# A nanobody against the sheet face of ribosomal protein bS6

An exposed β-sheet poses an awkward chemical problem: nonpolar side chains lie among charged ones, and a binder must cover the former without stranding the latter away from water. The site considered here is such a face, with its flanking loops, on the small ribosomal subunit protein bS6 from the Microgenomates group. All structures are computed, and every outcome comes from comparing predicted interfaces rather than from experiment.

Target sequence: MRDYELTLVISPDLGSEETKTLLTKIKKIVEEPKGKVTKTNEWGRKDLAYPIAKKQVGYFVLLEINLPEDQPKEIERKLKLEEGILRFLLVKAEKPASAKVKANKGGENVSQVFK

Starting nanobody: EVQLVESGGGLVQPGGSLRLSCAASGFTVNNYPMAWFRQAPGKEREGVSGIFSYFGLIYYADSVKGRFTISSDNAKNTVYLQMNSLRPEDTAVYYCARLTLRGFDLLNVNNVLYWGKGTLVTVSS

Co-folded model of the target and the binder:
Amino acid sequence: MRDYELTLVISPDLGSEETKTLLTKIKKIVEEPKGKVTKTNEWGRKDLAYPIAKKQVGYFVLLEINLPEDQPKEIERKLKLEEGILRFLLVKAEKPASAKVKANKGGENVSQVFK
Amino acid sequence: EVQLVESGGGLVQPGGSLRLSCAASGFTVNNYPMAWFRQAPGKEREGVSGIFSYFGLIYYADSVKGRFTISSDNAKNTVYLQMNSLRPEDTAVYYCARLTLRGFDLLNVNNVLYWGKGTLVTVSS
């Protein structure tokens, strides 16, 4: 079992009830192979800098999920069949944002740079 | 290993332009939220602009909107910040960053997982 982050762009043409029905179906897709949706974050409508499936707006949802490690590709296959999902991305979860990770010593003291 | 390497900083006169580059390795920039942050002496690090290319999302801080343009080149795995009409207030160290997906605010410093080393931009006569 591993933690994953599933980002979804849902069609803006779906009404509130249709969106709820789609999210329930996505949850069942995750749960069928013994997965769990641990958190749902509905970020709502966002303007797109370029069209996705000819839409200028997308409805964004982030699902934090727990899956058997052999299931991500099958989940992705099933999600591709859903017409209401314009785009999605399933990635392994990384450390929580509160546990910052240093890279390339990018946290140098700014005062030293301006001397 | 995730690495972010900024370049393109320098000294420029007010009203001038610079283009910053962030070369990324260890991941595909298209698939992650990326942003530029900046920090002036004695001030907190602040978000400047963010991009999540795969989902077509672009954001700007109000202070730079209309003057700065963020973009990416997926073939070069590089994020750019075109800075026009530069002002003395834009003087700062500029940092490239990769953000967590768990926070949607691309300009929030608390959502950063990886920082670049920074590149200095000085806007002065």

Residues are numbered sequentially along each chain, not by an antibody scheme. Mutations are always in the nanobody, and each variant is built on and compared with the incumbent, the best design so far.

## The CDR2 tip and its CDR3 neighbour

The first variant combines F55Y and F104S. The binder's Phe55, in CDR2, lies against target Thr7, Val9, Phe60, Arg87, Phe88 and Leu89, while Phe104, in CDR3, rests on target Trp43, Lys46 and Phe60. Little change is expected, and the starting design stays. Tyr55 retains much of the packing and hydrogen-bonds to target Thr7 and the backbone of Thr7 and Leu89; Ser104 keeps only Trp43. Either both mutations are tolerated or their effects cancel.

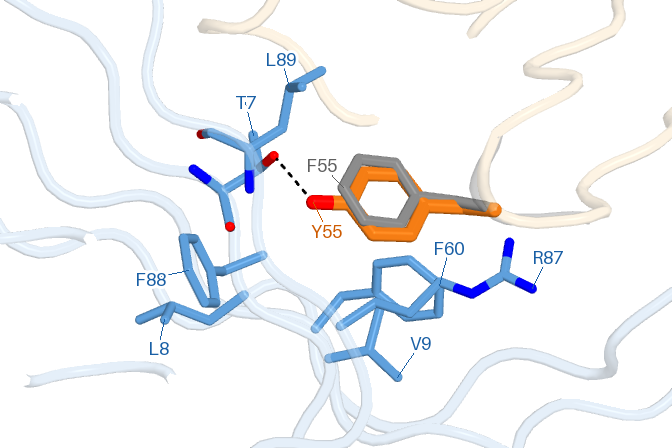
F55Y beside target Thr7, Val9, Phe60, Arg87 and Leu89, with the old side chain gray, the new one orange and target residues blue. These views use one predicted model apiece and draw its polar contacts as dashes; the text counts only contacts that most of the models share.

F55Y is next paired with Y54V. The binder's Tyr54 packs against target Arg87 and Leu89 and makes hydrogen bonds involving Tyr50, Arg87 and Phe88. This pair is expected to hurt badly. Val54 keeps only a backbone bond to Arg87, and the binder's Phe52 loses target Leu89. Since Tyr55 sits much as in the previous variant, suspicion falls on valine, probably too short to cover this patch.

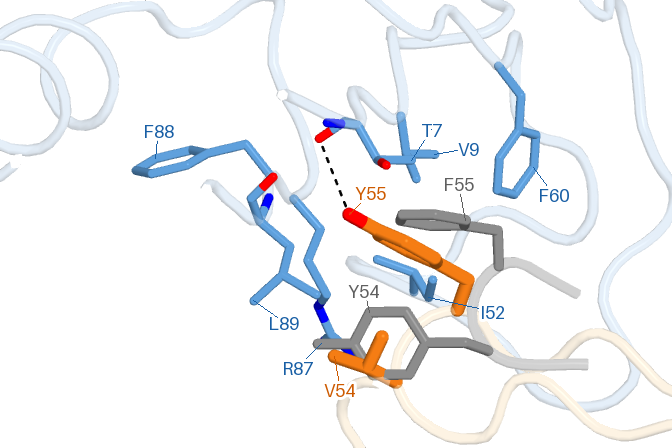
Y54V and F55Y with target Thr7, Val9, Phe60, Arg87, Phe88 and Leu89.

F55Q and F104P replace both phenylalanines that meet target Phe60. The predictions suggest that this hurts. Gln55 hydrogen-bonds to target Thr7 but gives up the ring's packing, Pro104 reaches only Trp43, and neighbouring CDR2 hydrogen bonds disappear. Polar contacts seem a poor substitute for broad nonpolar coverage.

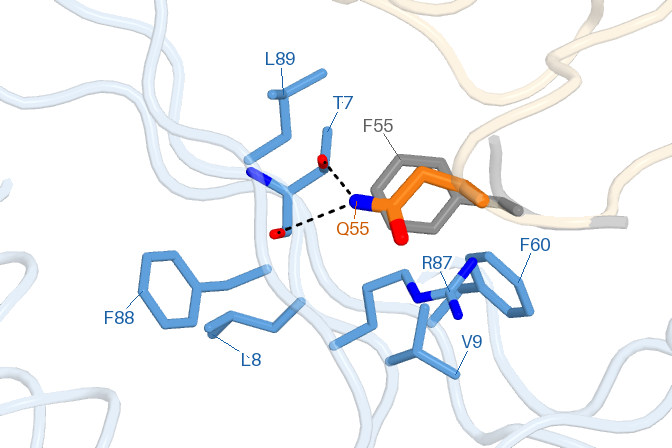
F55Q among target Thr7, Val9, Phe60, Arg87 and Leu89.

The same two rings, spanning the sheet from target Trp43 to Leu89, are altered by F55I and F104Y. This too is expected to hurt. Ile55 covers target Thr7, Val9 and Phe60 but misses Arg87 through Leu89, and Tyr104 retains only Trp43. Hydrophobicity at position 55 may be insufficient without the reach of a ring.

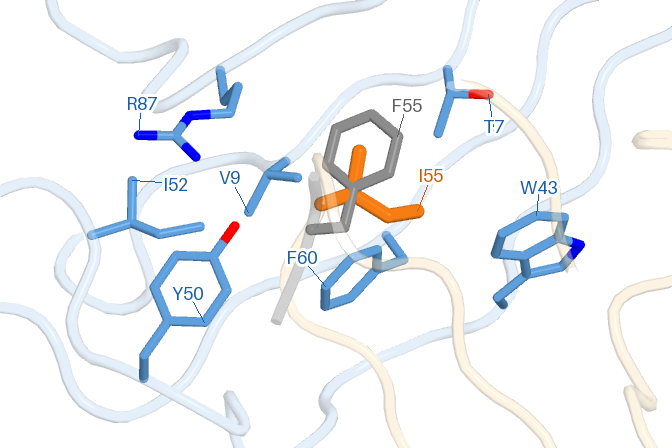
F55I with target Thr7, Val9, Phe60 and Arg87.

## The loops bordering the sheet

S53H alters a CDR2 serine whose backbone bonds to target Tyr50, and L113P a CDR3 leucine that grazes the target segment from Glu94 to Val101. Together they are expected to hurt. His53 preserves the bond and Pro113 settles against target Pro96, so the contacts offer no clear explanation. Histidine's bulk or proline's backbone restriction could be responsible.

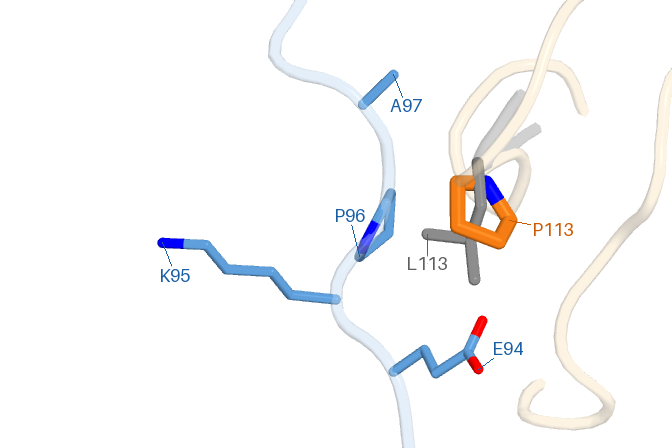
L113P beside target Glu94, Lys95, Pro96 and Ala97.

F52W and Y54R change two binder aromatics that lean on target Leu89, the second also on Arg87. The combination is expected to help and becomes the incumbent. Trp52 now meets target Thr7, while Arg54 keeps the packing and the hydrogen bonds to Arg87 and Phe88, although the bonds from binder positions 54 and 56 to Tyr50 go. Arginine's long stem plausibly stands in for the ring, and the indole may fill space better, but their contributions cannot be separated.

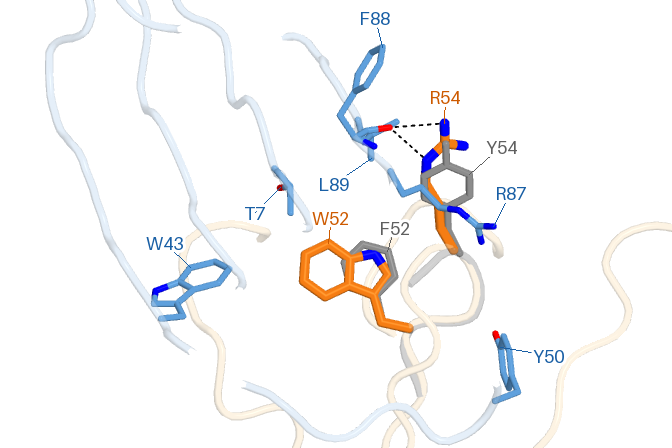
F52W and Y54R with target Thr7, Tyr50, Arg87, Phe88 and Leu89.

S53A and G56A modify two small CDR2 residues that engage the target through their backbones, at Tyr50 and Ala49 respectively. These are also expected to help, and both are carried forward. The backbone bonds survive, and the methyl of Ala56 nestles against target Leu48, Tyr50 and Ile52. Filling this small hydrophobic recess is the likeliest reason, though S53A may contribute.

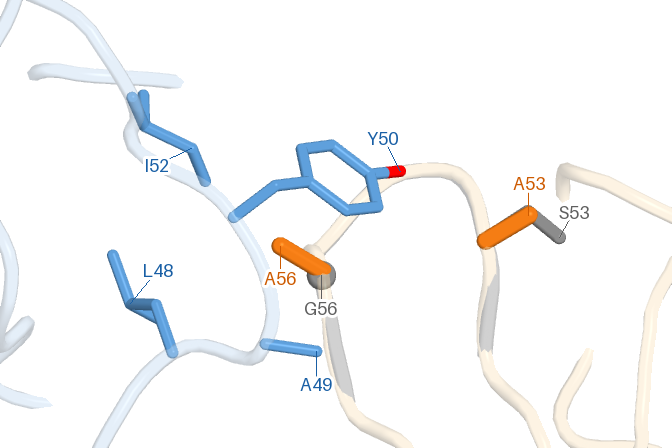
S53A and G56A against target Leu48, Ala49, Tyr50 and Ile52.

## CDR3 and the rim of the site

L101R and L113W replace binder leucines resting on target Glu5 and, in the incumbent, Ala99. The result is expected neither to help nor to hurt, and is not kept. Arg101 forms a salt bridge with target Glu5, packs against Val91 and bonds to the Lys92 backbone; Trp113 adds Glu94. The binder's Phe104 meanwhile loses target Phe60. Such losses, or the cost of desolvating a new charge, may offset the gains.

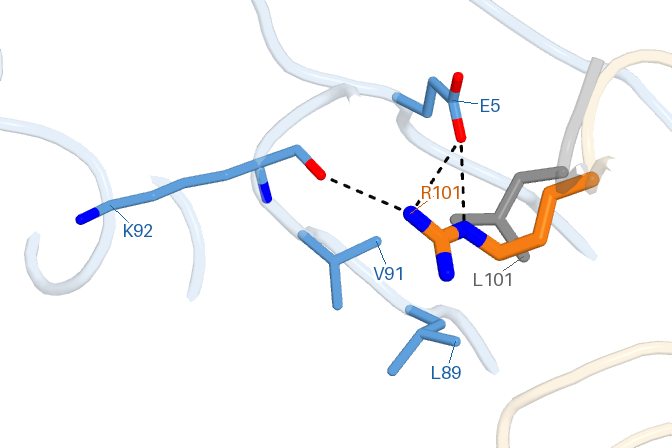
L101R with target Glu5, Leu89, Val91 and Lys92.

P33K changes a CDR1 proline with no consistent target contact, and G103E a CDR3 glycine that only brushes target Trp43. The pair is expected to help and joins the incumbent. Both new side chains merely skim Trp43. The binder's Tyr114 gains packing on target Glu94, but other contacts lapse, including that of binder Phe104 with target Phe60. The contacts do not explain the improvement.

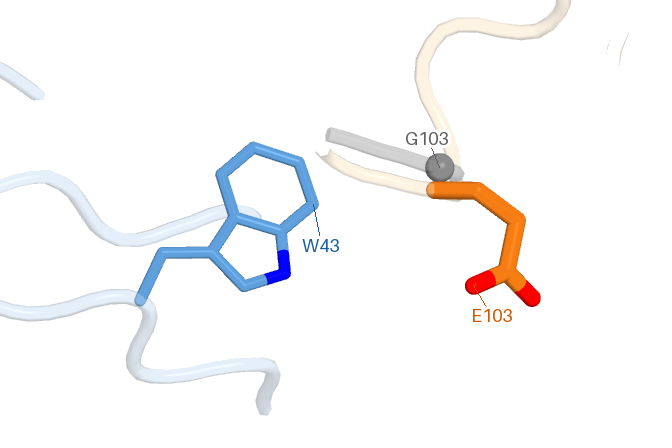
G103E beside target Trp43.

## The basic and acidic patches

R54F and R102S remove two binder arginines: Arg54, alongside target Arg87 through Leu89, and Arg102, which forms salt bridges with target Glu5 and Glu64. No appreciable change is expected, so the incumbent stands. Phe54 packs against Arg87 and Leu89 without the bond to Phe88, and Ser102 hardly reaches the target. Unless the phenylalanine compensates, the salt bridges seem worth little, perhaps because water competes for these charges.

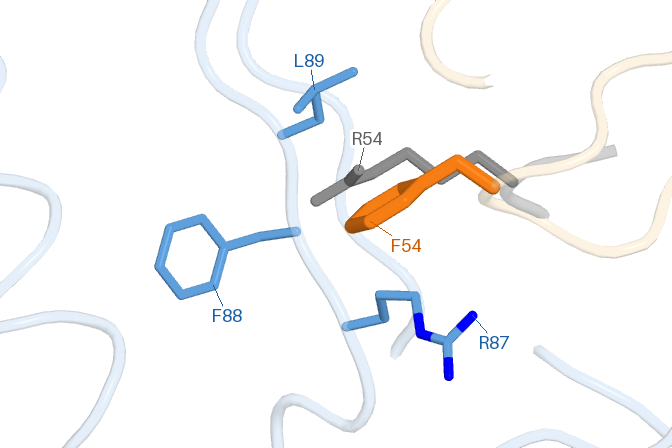
R54F with target Arg87, Phe88 and Leu89.

R54Y restores the original tyrosine beside target Leu89, while I58T alters a CDR2 residue touching target Ala49. The expected effect is neutral, and neither is retained. Tyr54 recovers its earlier contacts, and Thr58 still meets Ala49. This suggests that arginine is not special at position 54, and that Trp52 may account for more of their joint gain.

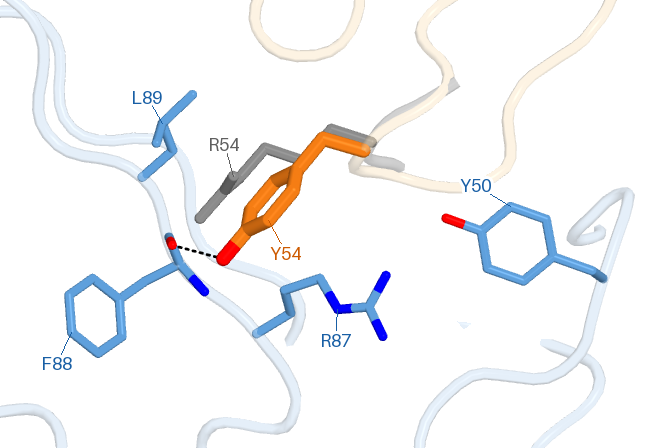
R54Y with target Tyr50, Arg87, Phe88 and Leu89.

L57D replaces the binder leucine lying on target Phe60, and R102Y the arginine bridging Glu5 and Glu64. This variant is expected to hurt severely. Asp57 abandons Phe60 for a salt bridge with target Lys46, while Tyr102 packs against Glu5 and Pro96. Because the variant with Ser102 tolerates losing the arginine's salt bridges, a carboxylate beside Phe60 is the more probable culprit, though tyrosine's bulk is not excluded.

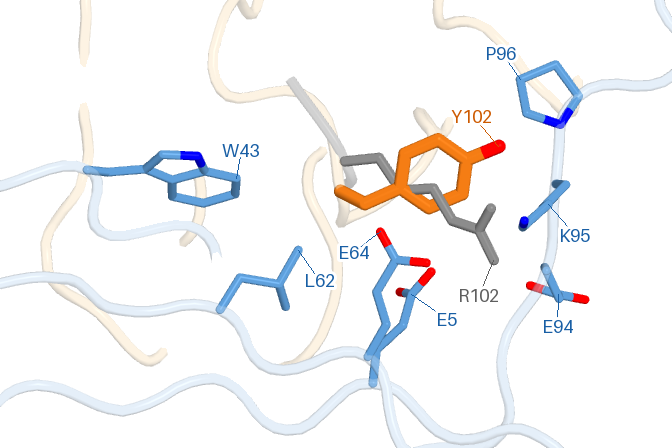
R102Y with target Glu5, Trp43, Glu64 and Pro96.

R54Y returns with R102K, again changing the binder's contacts with target Leu89 and the two glutamates. The pair is expected to make little difference and is set aside. Tyr54 packs against Arg87 and Leu89, and Lys102 keeps the salt bridge to Glu5 while only packing against Glu64. Bridging both acids appears unnecessary.

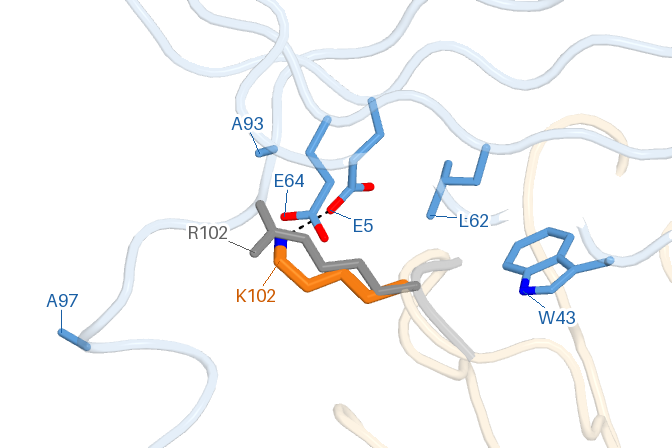
R102K with target Glu5, Trp43, Leu62 and Glu64.

R102H substitutes the same bridging arginine, and V109L changes a CDR3 valine that makes no lasting target contact. Again no real shift is expected, and the incumbent remains. His102 hydrogen-bonds to target Glu5, Leu109 stays clear of the target, and the binder's Leu113 and Tyr114 lose packing on target Glu94. Position 102 apparently accepts varied polar side chains.

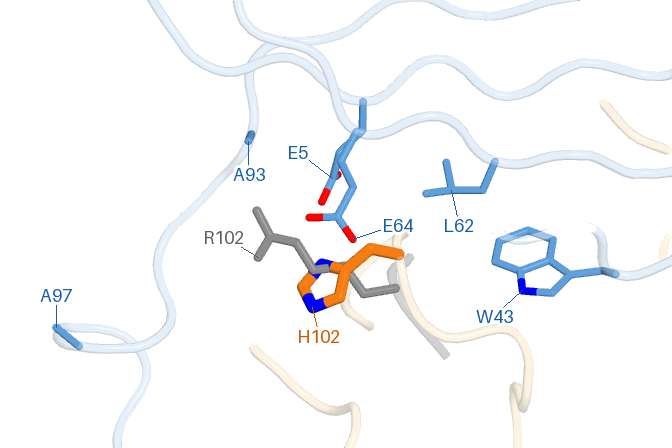
R102H with target Glu5, Trp43, Leu62 and Glu64.

## Around target Phe60 and Trp43

L57N alters the binder leucine on target Phe60, and V112W a CDR3 valine that scarcely reaches target Lys100. The prediction is that this hurts greatly. The nanobody shifts on the target; Asn57 still touches Phe60, but Trp112 finds no stable partner. An amide may suit the aromatic surface poorly, or the tryptophan may disturb CDR3.

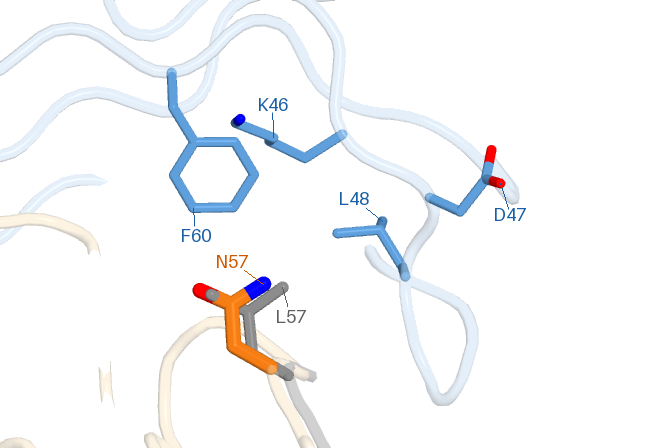
L57N with target Lys46, Asp47, Leu48 and Phe60.

R54Y, beside target Leu89, is now combined with E103K, which reverses a binder charge at the fringe of target Trp43. This is expected to leave matters much as they are, and is not adopted. Tyr54 packs as before, and Lys103 likewise only brushes Trp43. The earlier gain from P33K and G103E therefore probably does not depend on a negative charge at position 103.

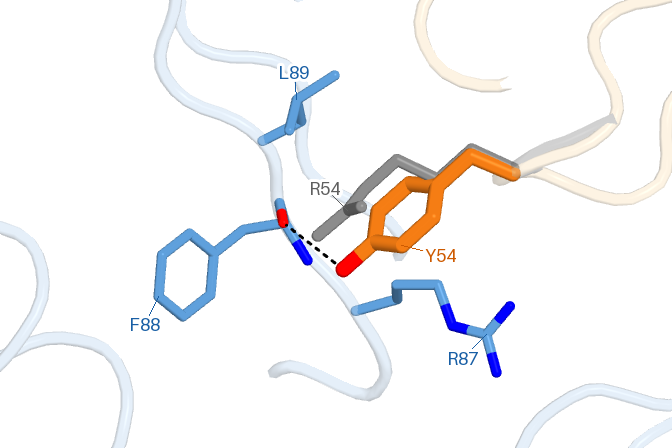
R54Y against target Arg87, Phe88 and Leu89.

F55L and L57G shrink the binder's central ring, which spans target Thr7 to Leu89, and the leucine that shares Phe60 with it. They are expected to hurt. Leu55 holds Thr7, Val9, Phe60 and Leu89 but loses Arg87 and Phe88, Gly57 makes no persistent contact, and the binder's Arg54 loses its bond to Phe88. Reduced coverage of the nonpolar centre is the likely cause, despite extra packing by the binder's Trp52.

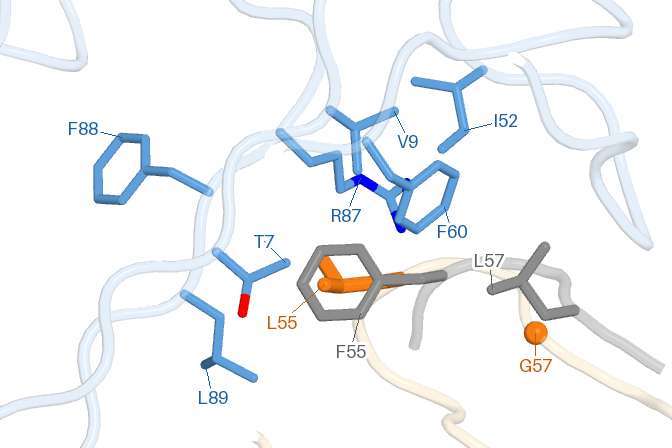
F55L and L57G with target Thr7, Val9, Phe60, Arg87, Phe88 and Leu89.

## What the target asks of a binder

The best design carries P33K, F52W, S53A, Y54R, G56A and G103E. Its interface is confidently modelled and is predicted to be far better than the starting one.

Final nanobody: EVQLVESGGGLVQPGGSLRLSCAASGFTVNNYKMAWFRQAPGKEREGVSGIWARFALIYYADSVKGRFTISSDNAKNTVYLQMNSLRPEDTAVYYCARLTLREFDLLNVNNVLYWGKGTLVTVSS

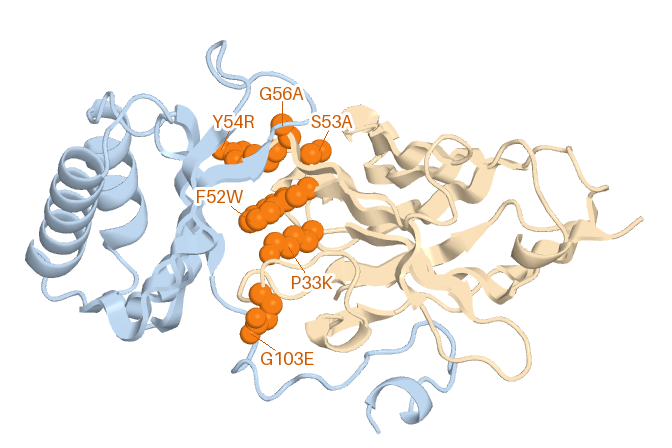
The final complex, with the target pale blue, the binder pale orange and side chains that differ from the start shown as orange spheres.

The predictions favor an interface carried by CDR2. Binder position 55 suits an aromatic ring, phenylalanine or possibly tyrosine, over target Thr7, Val9, Phe60 and Arg87 through Leu89. Position 54 suits a long or aromatic side chain (arginine, tyrosine or phenylalanine) reaching Leu89, and position 57 a leucine against Phe60. Alanines at 53 and 56 preserve backbone bonds to the target's Ala49–Tyr50 loop, with Ala56 filling the recess beside it, and tryptophan at 52 adds contact with Thr7. These last three gains, like that from Lys33 and Glu103, are seen only in paired mutations.

CDR3 supplies a more forgiving rim facing target Glu5, Trp43, Glu64 and Glu94, where binder position 102 accepts arginine, lysine, histidine or serine and extra salt bridges bring no evident benefit. Allowing for the pairing of mutations, the predictions argue against valine at 54, nonaromatic residues at 55, and polar residues or glycine at 57, and they counsel caution with the S53H and L113P pair and with tryptophan at 112. Above all, they favor keeping the sheet's nonpolar centre covered over trading that coverage for polar contacts.